# Fitting a nanobody to a Microbacterium metallo-endopeptidase

The starting design is a nanobody that rests its binding loops, CDR1, CDR2 and CDR3, on a mostly helical surface of an ImmA/IrrE family metallo-endopeptidase from Microbacterium resistens. The structures and binding effects described here are plausible, but all are computed and none is measured.

Target sequence: MLTHLISVAEDLGLSVVWRKRAKRGGFHEGSRTIRLNPDQSDRVTISVLTHEIAHAVFGDTYTPYGPARAKQERRADEWAALYLITPERYAAAEERRGVHAAALAFELGVTIELVEGFQRLLQRHGDVTYVSARMGAGQWRHRSGVA

Starting nanobody: QVQLVESGGGLVQAGGSLRLSCAVSGRLKIYKILGWFRQAPGKEREFVATIDILDGSLLYADSVKGRFTISRDTAKNMVFLQMNSLKIEDTALYYCAVSQGLFRVNNGWRLYNVYWGQGTQVTVSS

In silico complex, binder last:
Amino acid sequence: MLTHLISVAEDLGLSVVWRKRAKRGGFHEGSRTIRLNPDQSDRVTISVLTHEIAHAVFGDTYTPYGPARAKQERRADEWAALYLITPERYAAAEERRGVHAAALAFELGVTIELVEGFQRLLQRHGDVTYVSARMGAGQWRHRSGVA
Amino acid sequence: QVQLVESGGGLVQAGGSLRLSCAVSGRLKIYKILGWFRQAPGKEREFVATIDILDGSLLYADSVKGRFTISRDTAKNMVFLQMNSLKIEDTALYYCAVSQGLFRVNNGWRLYNVYWGQGTQVTVSS
């Protein structure tokens, strides 16, 4: 997985560097560089790398404006979630673990932020029948209030 | 950018076979799903078969299971649809597509960030 994601970054003209900072990773548009903290779990590394790749895919630029930054981050999490999580794997994970994001993140091998991004996508589209075909839509709908 | 060029469509008798090809170029690795969709005259576009680009898992529409086989030549950046035991109802314009995701919804499916080829016509005669 990591080798594949590094190749995706390279195909986009990005460099991946390993340097510890306060944040788990970052995307620097000007130098076209993704920075990752070393010595993180595979779950965190894969999720953060995919999230930073999403910024490059969308052409995101740095902004100190809170609402615009939050929108960039949500979109990046949603893109990364779609990249790493299939509906089938999610449905199986929900069947085993329920709908709690932390338990699903452990089961799916991703960060909580990516699970929450996936769940926002499901809520936005309003059709939980597919996700809950094996478990029943009511469990997910009761938790999220999906119409 | 990604580019998709379908070929291999044509006229075939019911019960016959046909193999569709799609040449893929550009930045395929940013997509999750690669596969085939079709649209019959007067009908909505429907899911046929897909490959997950990352893990290679396959998905087929119920109407084609056991008759159609999707495959990929990663070295040549090609995806194929082998169509066997063709039926008149398989007559449609067949599209190659890439997408960020495929979800089943109540009366169909939903694609995110989809890019379509131009399509290749398959006509099955009695």

Residues are numbered sequentially along each chain, not by an antibody scheme. In CDR1, Lys29 forms a salt bridge with target Asp11, hydrogen-bonds to Ser7, lies against Val8 and bonds through its backbone to Tyr83. Binder Arg27 and Ile30 cover target Leu12, with Ile30 also reaching Val57. Binder Lys32 leans on target Tyr83 and hydrogen-bonds to its backbone.

Leu54 of CDR2 meets target Met1 and His4. In CDR3, Phe103 nestles among target Leu82, Pro87, Phe118 and Leu122. Binder Gln100 touches target Trp79 and, like binder Tyr112, target Leu82. Binder Asn106 hydrogen-bonds to target Thr129, and binder Arg110 rests on target His125.

Each trial mutates the incumbent, the best nanobody so far, and is judged against it.

## The edge of CDR3, and CDR2

Problem 1. What follows from changing leucine 102 to valine in CDR3?

Solution. The mutation is predicted to be tolerated, without displacing the incumbent. The pose shifts, but either side chain only grazes target Pro87, so shortening it probably sacrifices little.

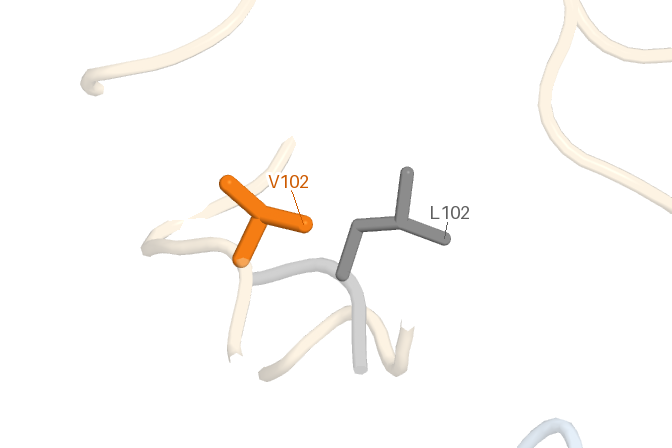
Leucine 102 to valine, with the old side chain gray and the new one orange; target residues, blue in close-ups, are too distant to appear here. Throughout, dashed lines are the polar contacts of just the one model drawn; a bond that most other predictions lack is treated as absent in the text.

Problem 2. How does CDR2 take leucine 54 to histidine together with leucine 59 to histidine?

Solution. The pair is predicted to be damaging. Binder Leu54 lies against target Met1 and His4, whereas binder Leu59 merely brushes target Glu88. A polar ring may suit the Met1 contact poorly, but the variant has no reliable pose and the mutations cannot be separated.

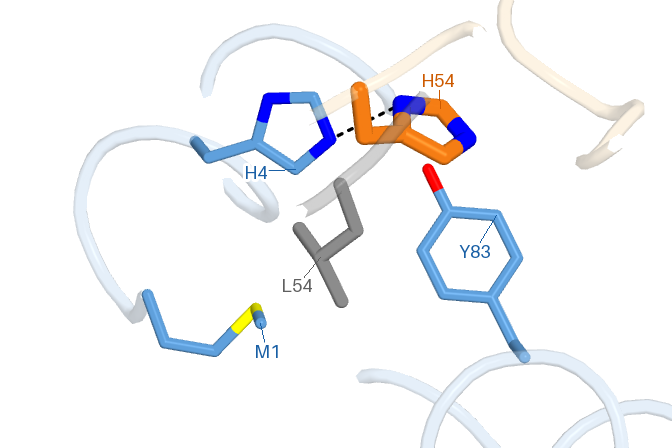
Leucine 54 to histidine, beside target Met1, His4 and Tyr83.

## CDR1 and the helices it faces

Problem 3. What is the effect of arginine 27 to isoleucine plus lysine 29 to tyrosine?

Solution. These mutations are predicted to be severely damaging, and the variant cannot be placed with confidence. Isoleucine could in principle still cover target Leu12, but tyrosine lacks the positive charge that pairs with target Asp11. Losing that salt bridge is a likely, though unisolated, cause.

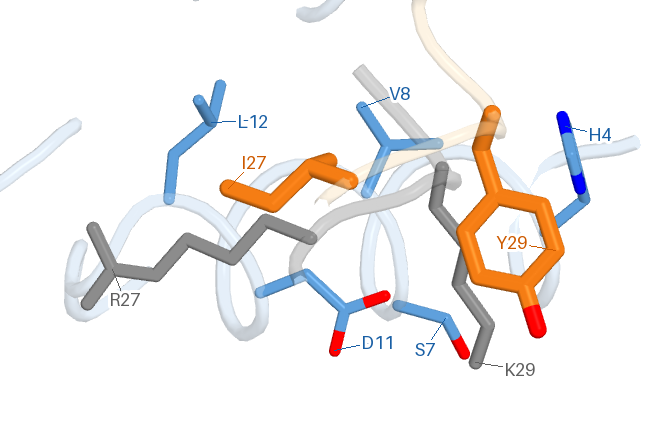
Lysine 29 to tyrosine and arginine 27 to isoleucine, with target Ser7, Val8, Asp11 and Leu12.

Problem 4. What about arginine 27 to leucine with lysine 32 to glutamate?

Solution. Here too the change is predicted to be highly damaging, with no dependable pose. Binder Lys32 donates a hydrogen bond to the backbone of target Tyr83, which a negatively charged glutamate cannot do. Removing the arginine over target Leu12 may also contribute.

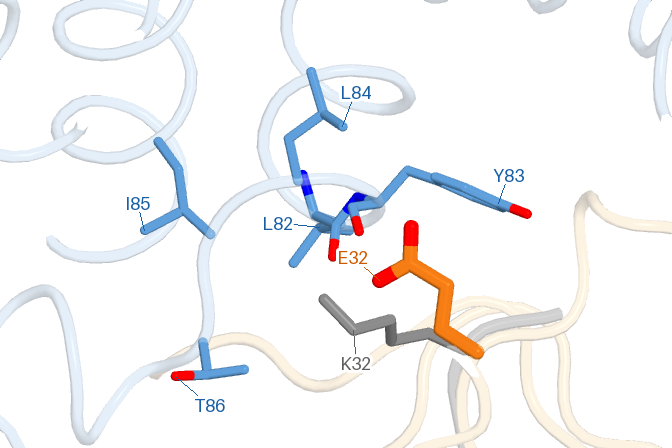
Lysine 32 to glutamate, laid onto the incumbent's pose near target Leu82 through Thr86.

Problem 5. How does lysine 32 to tyrosine fare alongside asparagine 113 to methionine in CDR3?

Solution. The combination is predicted to be strongly damaging, and its placement is uncertain. Binder Asn113 hardly reaches target Trp79, so suspicion falls on position 32, where a rigid ring may miss the backbone of target Tyr83. Methionine could still share the blame.

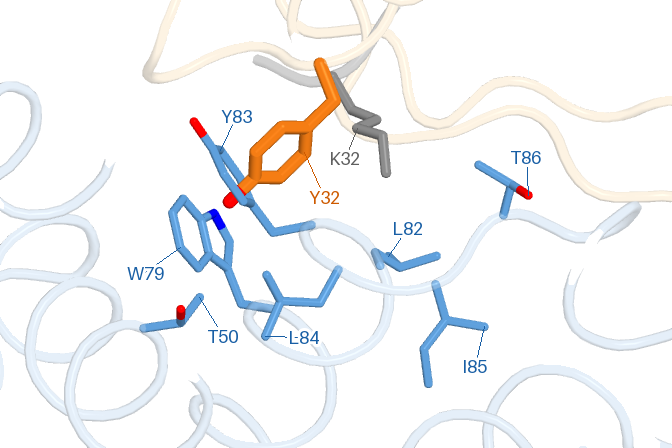
Lysine 32 to tyrosine, overlaid on the incumbent's pose with target Trp79, Leu82 and Tyr83.

## CDR3 and the hydrophobic patches

Problem 6. What does arginine 104 to lysine do in CDR3?

Solution. It is predicted to be tolerated, and the incumbent stays. A glancing contact with target Tyr130 disappears, apparently at little cost, while the positive charge is preserved.

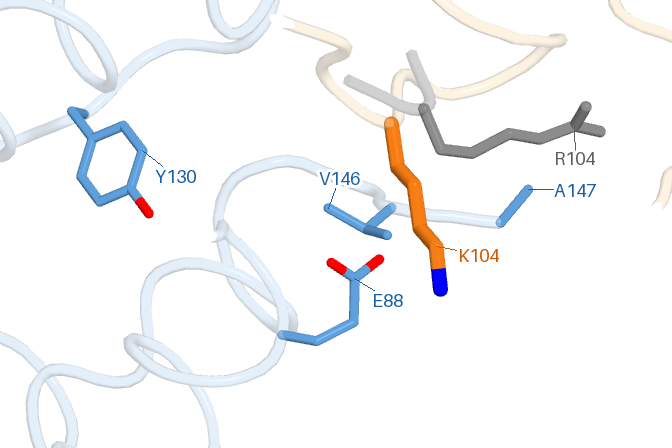
Arginine 104 to lysine, with target Glu88, Tyr130, Val146 and Ala147.

Problem 7. Next door, what comes of phenylalanine 103 to leucine?

Solution. Leucine is predicted to be tolerated but is not adopted. It keeps the contact with target Pro87 and gives up Leu82, Phe118 and Leu122. The contacts do not explain why this costs so little; perhaps a smaller hydrophobic group suffices.

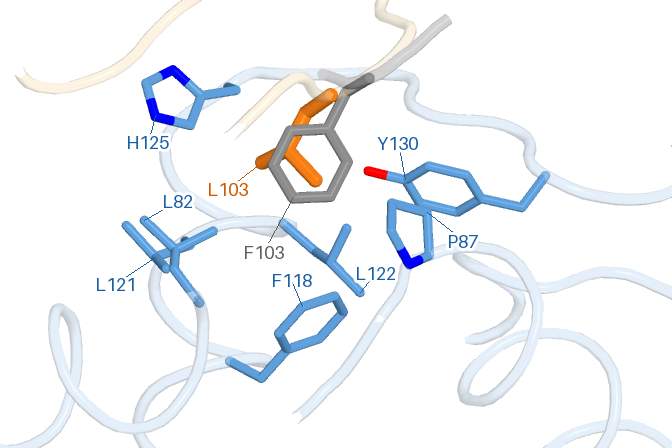
Phenylalanine 103 to leucine, among target Leu82, Pro87, Phe118 and Leu122.

Problem 8. What results from isoleucine 30 to leucine in CDR1 and leucine 54 to glycine in CDR2?

Solution. Together they are predicted to be very damaging, leaving no trustworthy pose. Position 30 remains hydrophobic, as suits target Leu12 and Val57. Glycine removes the side chain that meets target Met1 and His4 and may loosen the loop, making it the likelier cause.

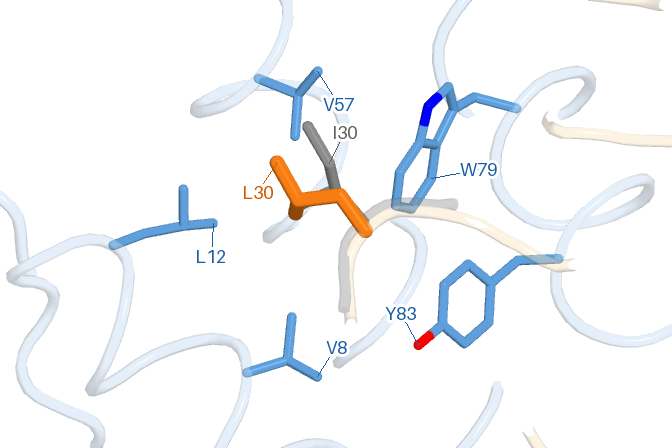
Isoleucine 30 to leucine, with target Val8, Leu12, Val57, Trp79 and Tyr83.

Problem 9. How does CDR3 respond to phenylalanine 103 to asparagine plus tyrosine 112 to asparagine?

Solution. The exchange is predicted to be severely damaging, and no clear pose emerges. Both original rings lie on target Leu82, with binder Phe103 also covering the nonpolar patch beside it. Small polar amides are probably poor partners for that surface.

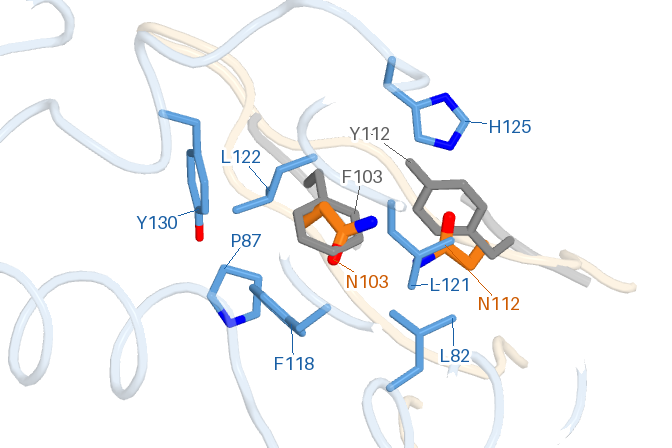
Phenylalanine 103 and tyrosine 112 to asparagine, laid onto the incumbent's pose by target Leu82, Pro87, Phe118 and Leu122.

Problem 10. In the same loop, what about leucine 111 to asparagine plus tyrosine 112 to valine?

Solution. This pair is predicted to be strongly advantageous and becomes the incumbent. Binder Val112 retains target Leu82 and adds His125, while binder Lys32 gains a hydrogen bond to the backbone of target Leu82. Position 111 makes no lasting target contact before or after. Compact valine may let the nanobody settle closer, and asparagine may suit an exposed site, but neither earns the credit alone.

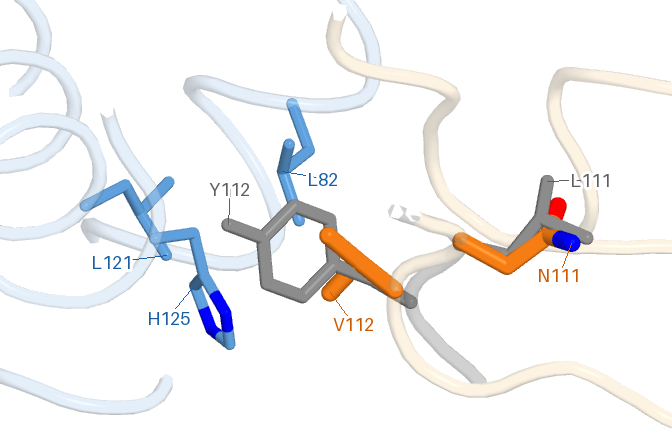
Tyrosine 112 to valine and leucine 111 to asparagine, with target Leu82, Leu121 and His125.

Problem 11. How does arginine 104 to lysine behave on this new background?

Solution. Again it is predicted to be tolerated, and arginine stays. Where arginine rests on target Tyr130, lysine meets Val131 and hydrogen-bonds through its backbone to Thr129. Binder Val105 also gains target Val128. These additions bring no clear benefit, and backbone bonds need no particular side chain.

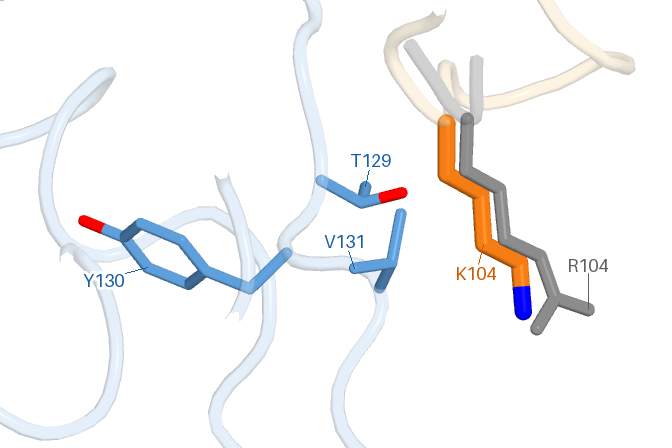
Arginine 104 to lysine, beside target Thr129, Tyr130 and Val131.

## CDR1 and CDR3 around the target's Tyr83 helix

Problem 12. What happens with lysine 32 to arginine in CDR1?

Solution. Arginine is predicted to be advantageous and is carried forward. Lysine bonds to the backbones of target Leu82 and Tyr83 and leans on Tyr83; arginine keeps only the Tyr83 bond, so the contacts do not explain the gain. Its broad, positive guanidinium group may donate with better geometry, consistent with the poor showing of the glutamate and tyrosine variants.

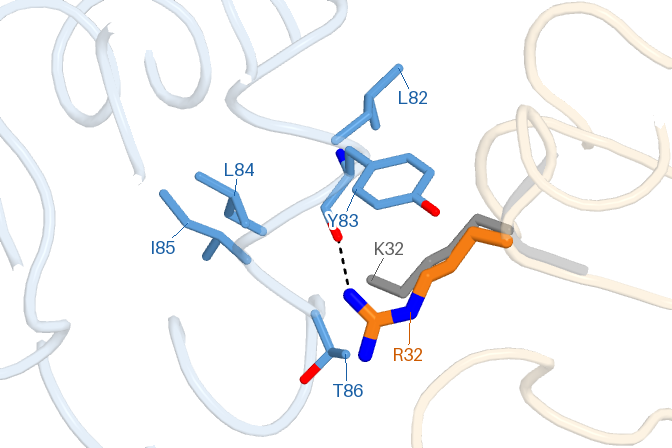
Lysine 32 to arginine, alongside target Leu82 through Thr86.

Problem 13. What do tryptophan 109 to tyrosine and asparagine 113 to tyrosine do in CDR3?

Solution. They are predicted to be tolerated, leaving the incumbent unchanged. Position 109 has no steady partner either way, while binder Tyr113 newly reaches target Phe58 and Leu82. Binder Gln100 trades a hydrogen bond to target Trp79 for contact with Leu82, and binder Leu54 loses target Met1. Gains and losses may cancel.

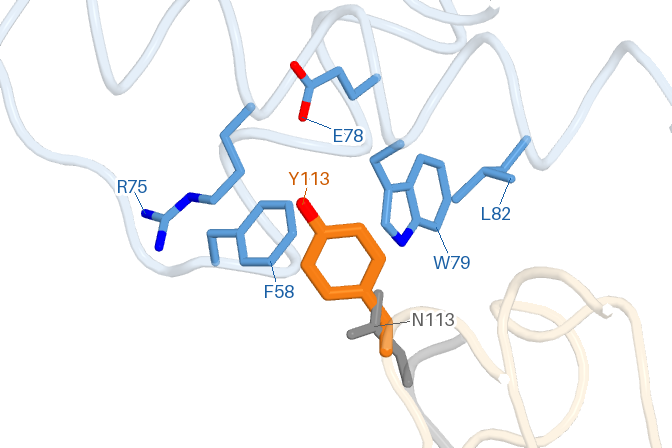
Asparagine 113 to tyrosine, with target Phe58, Trp79 and Leu82.

Problem 14. What if isoleucine 30 to leucine accompanies tryptophan 109 to tyrosine?

Solution. This is also predicted to be tolerated, and neither mutation is kept. Binder Leu30 holds target Leu12 and Val57 and adds Trp79, while position 109 remains unengaged. Binder Arg27 gains a bond to the backbone of target Asp11 and binder Arg32 settles on target Tyr83, but binder Leu54 leaves target Met1. The result points further toward glycine as the trouble in trial 8, although the backgrounds differ.

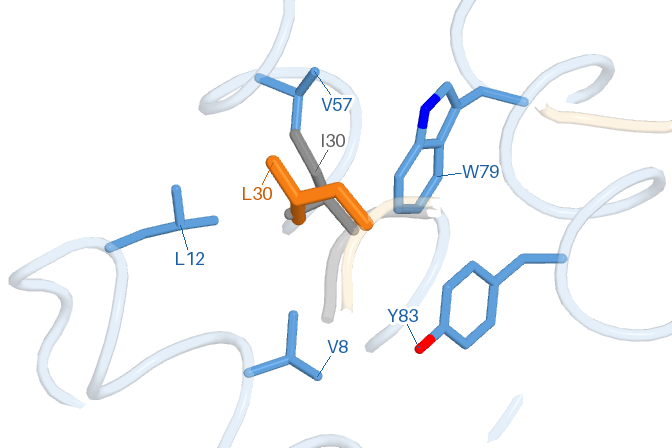
Isoleucine 30 to leucine, facing target Leu12, Val57 and Trp79.

Problem 15. How does leucine 102 to valine combine with asparagine 113 to tyrosine in CDR3?

Solution. The pairing is predicted to be highly damaging and is dropped. Valine now presses on target Pro87, which leucine only grazes, and tyrosine gains target Leu82, but the pose shifts. Binder Lys29 still touches target Asp11 yet loses that salt bridge and its Ser7 bond, and binder Arg110 leaves target His125. A new bridge from binder Arg27 to target Asp11 apparently cannot compensate. Each mutation appears in an earlier tolerated variant, so tolerance need not transfer between contexts.

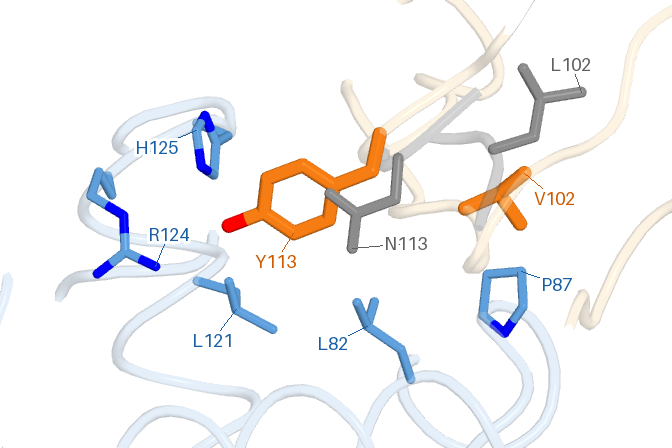
Asparagine 113 to tyrosine and leucine 102 to valine, with target Leu82, Pro87 and His125.

## The whole interface

The best design carries lysine 32 to arginine, leucine 111 to asparagine and tyrosine 112 to valine. Together these are predicted to be strongly advantageous over the start, with a confidently modelled interface.

Final nanobody: QVQLVESGGGLVQAGGSLRLSCAVSGRLKIYRILGWFRQAPGKEREFVATIDILDGSLLYADSVKGRFTISRDTAKNMVFLQMNSLKIEDTALYYCAVSQGLFRVNNGWRNVNVYWGQGTQVTVSS

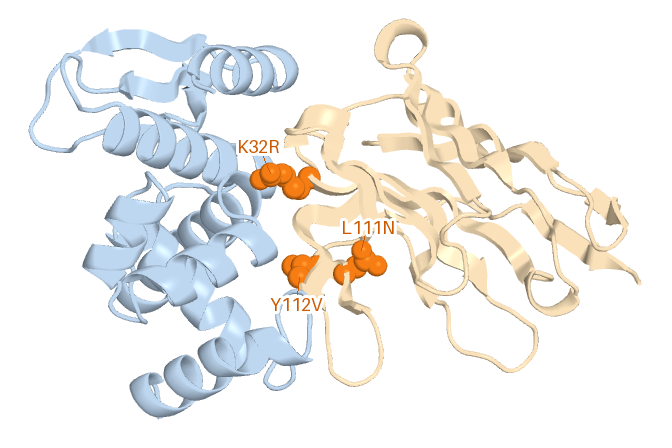
The final complex, with the target pale blue, the binder pale orange and side chains that differ from the start as orange spheres.

In CDR1, the predictions favor positively charged hydrogen-bond donors: lysine at 29 for target Ser7 and Asp11, and arginine at 32 for the backbone of target Tyr83. They favor aliphatic side chains nearby, with isoleucine or leucine at 30 for target Leu12 and Val57, and leucine at 54 for target Met1, His4 and Tyr83.

In CDR3, they favor hydrophobic cover around target Leu82 and Pro87, using phenylalanine or leucine at 103 and valine at 112, the latter paired with asparagine at 111. Binder Arg110 hydrogen-bonds to target His125, while position 104 bonds through its backbone to target Thr129 and accepts arginine or lysine.

The predictions disfavor variants that remove positive charge from CDR1, put histidine or glycine at 54, or make both 103 and 112 small and polar, though all this evidence comes from paired mutations. They also disfavor extra CDR3 packing that comes at the expense of the bonds made by binder Lys29.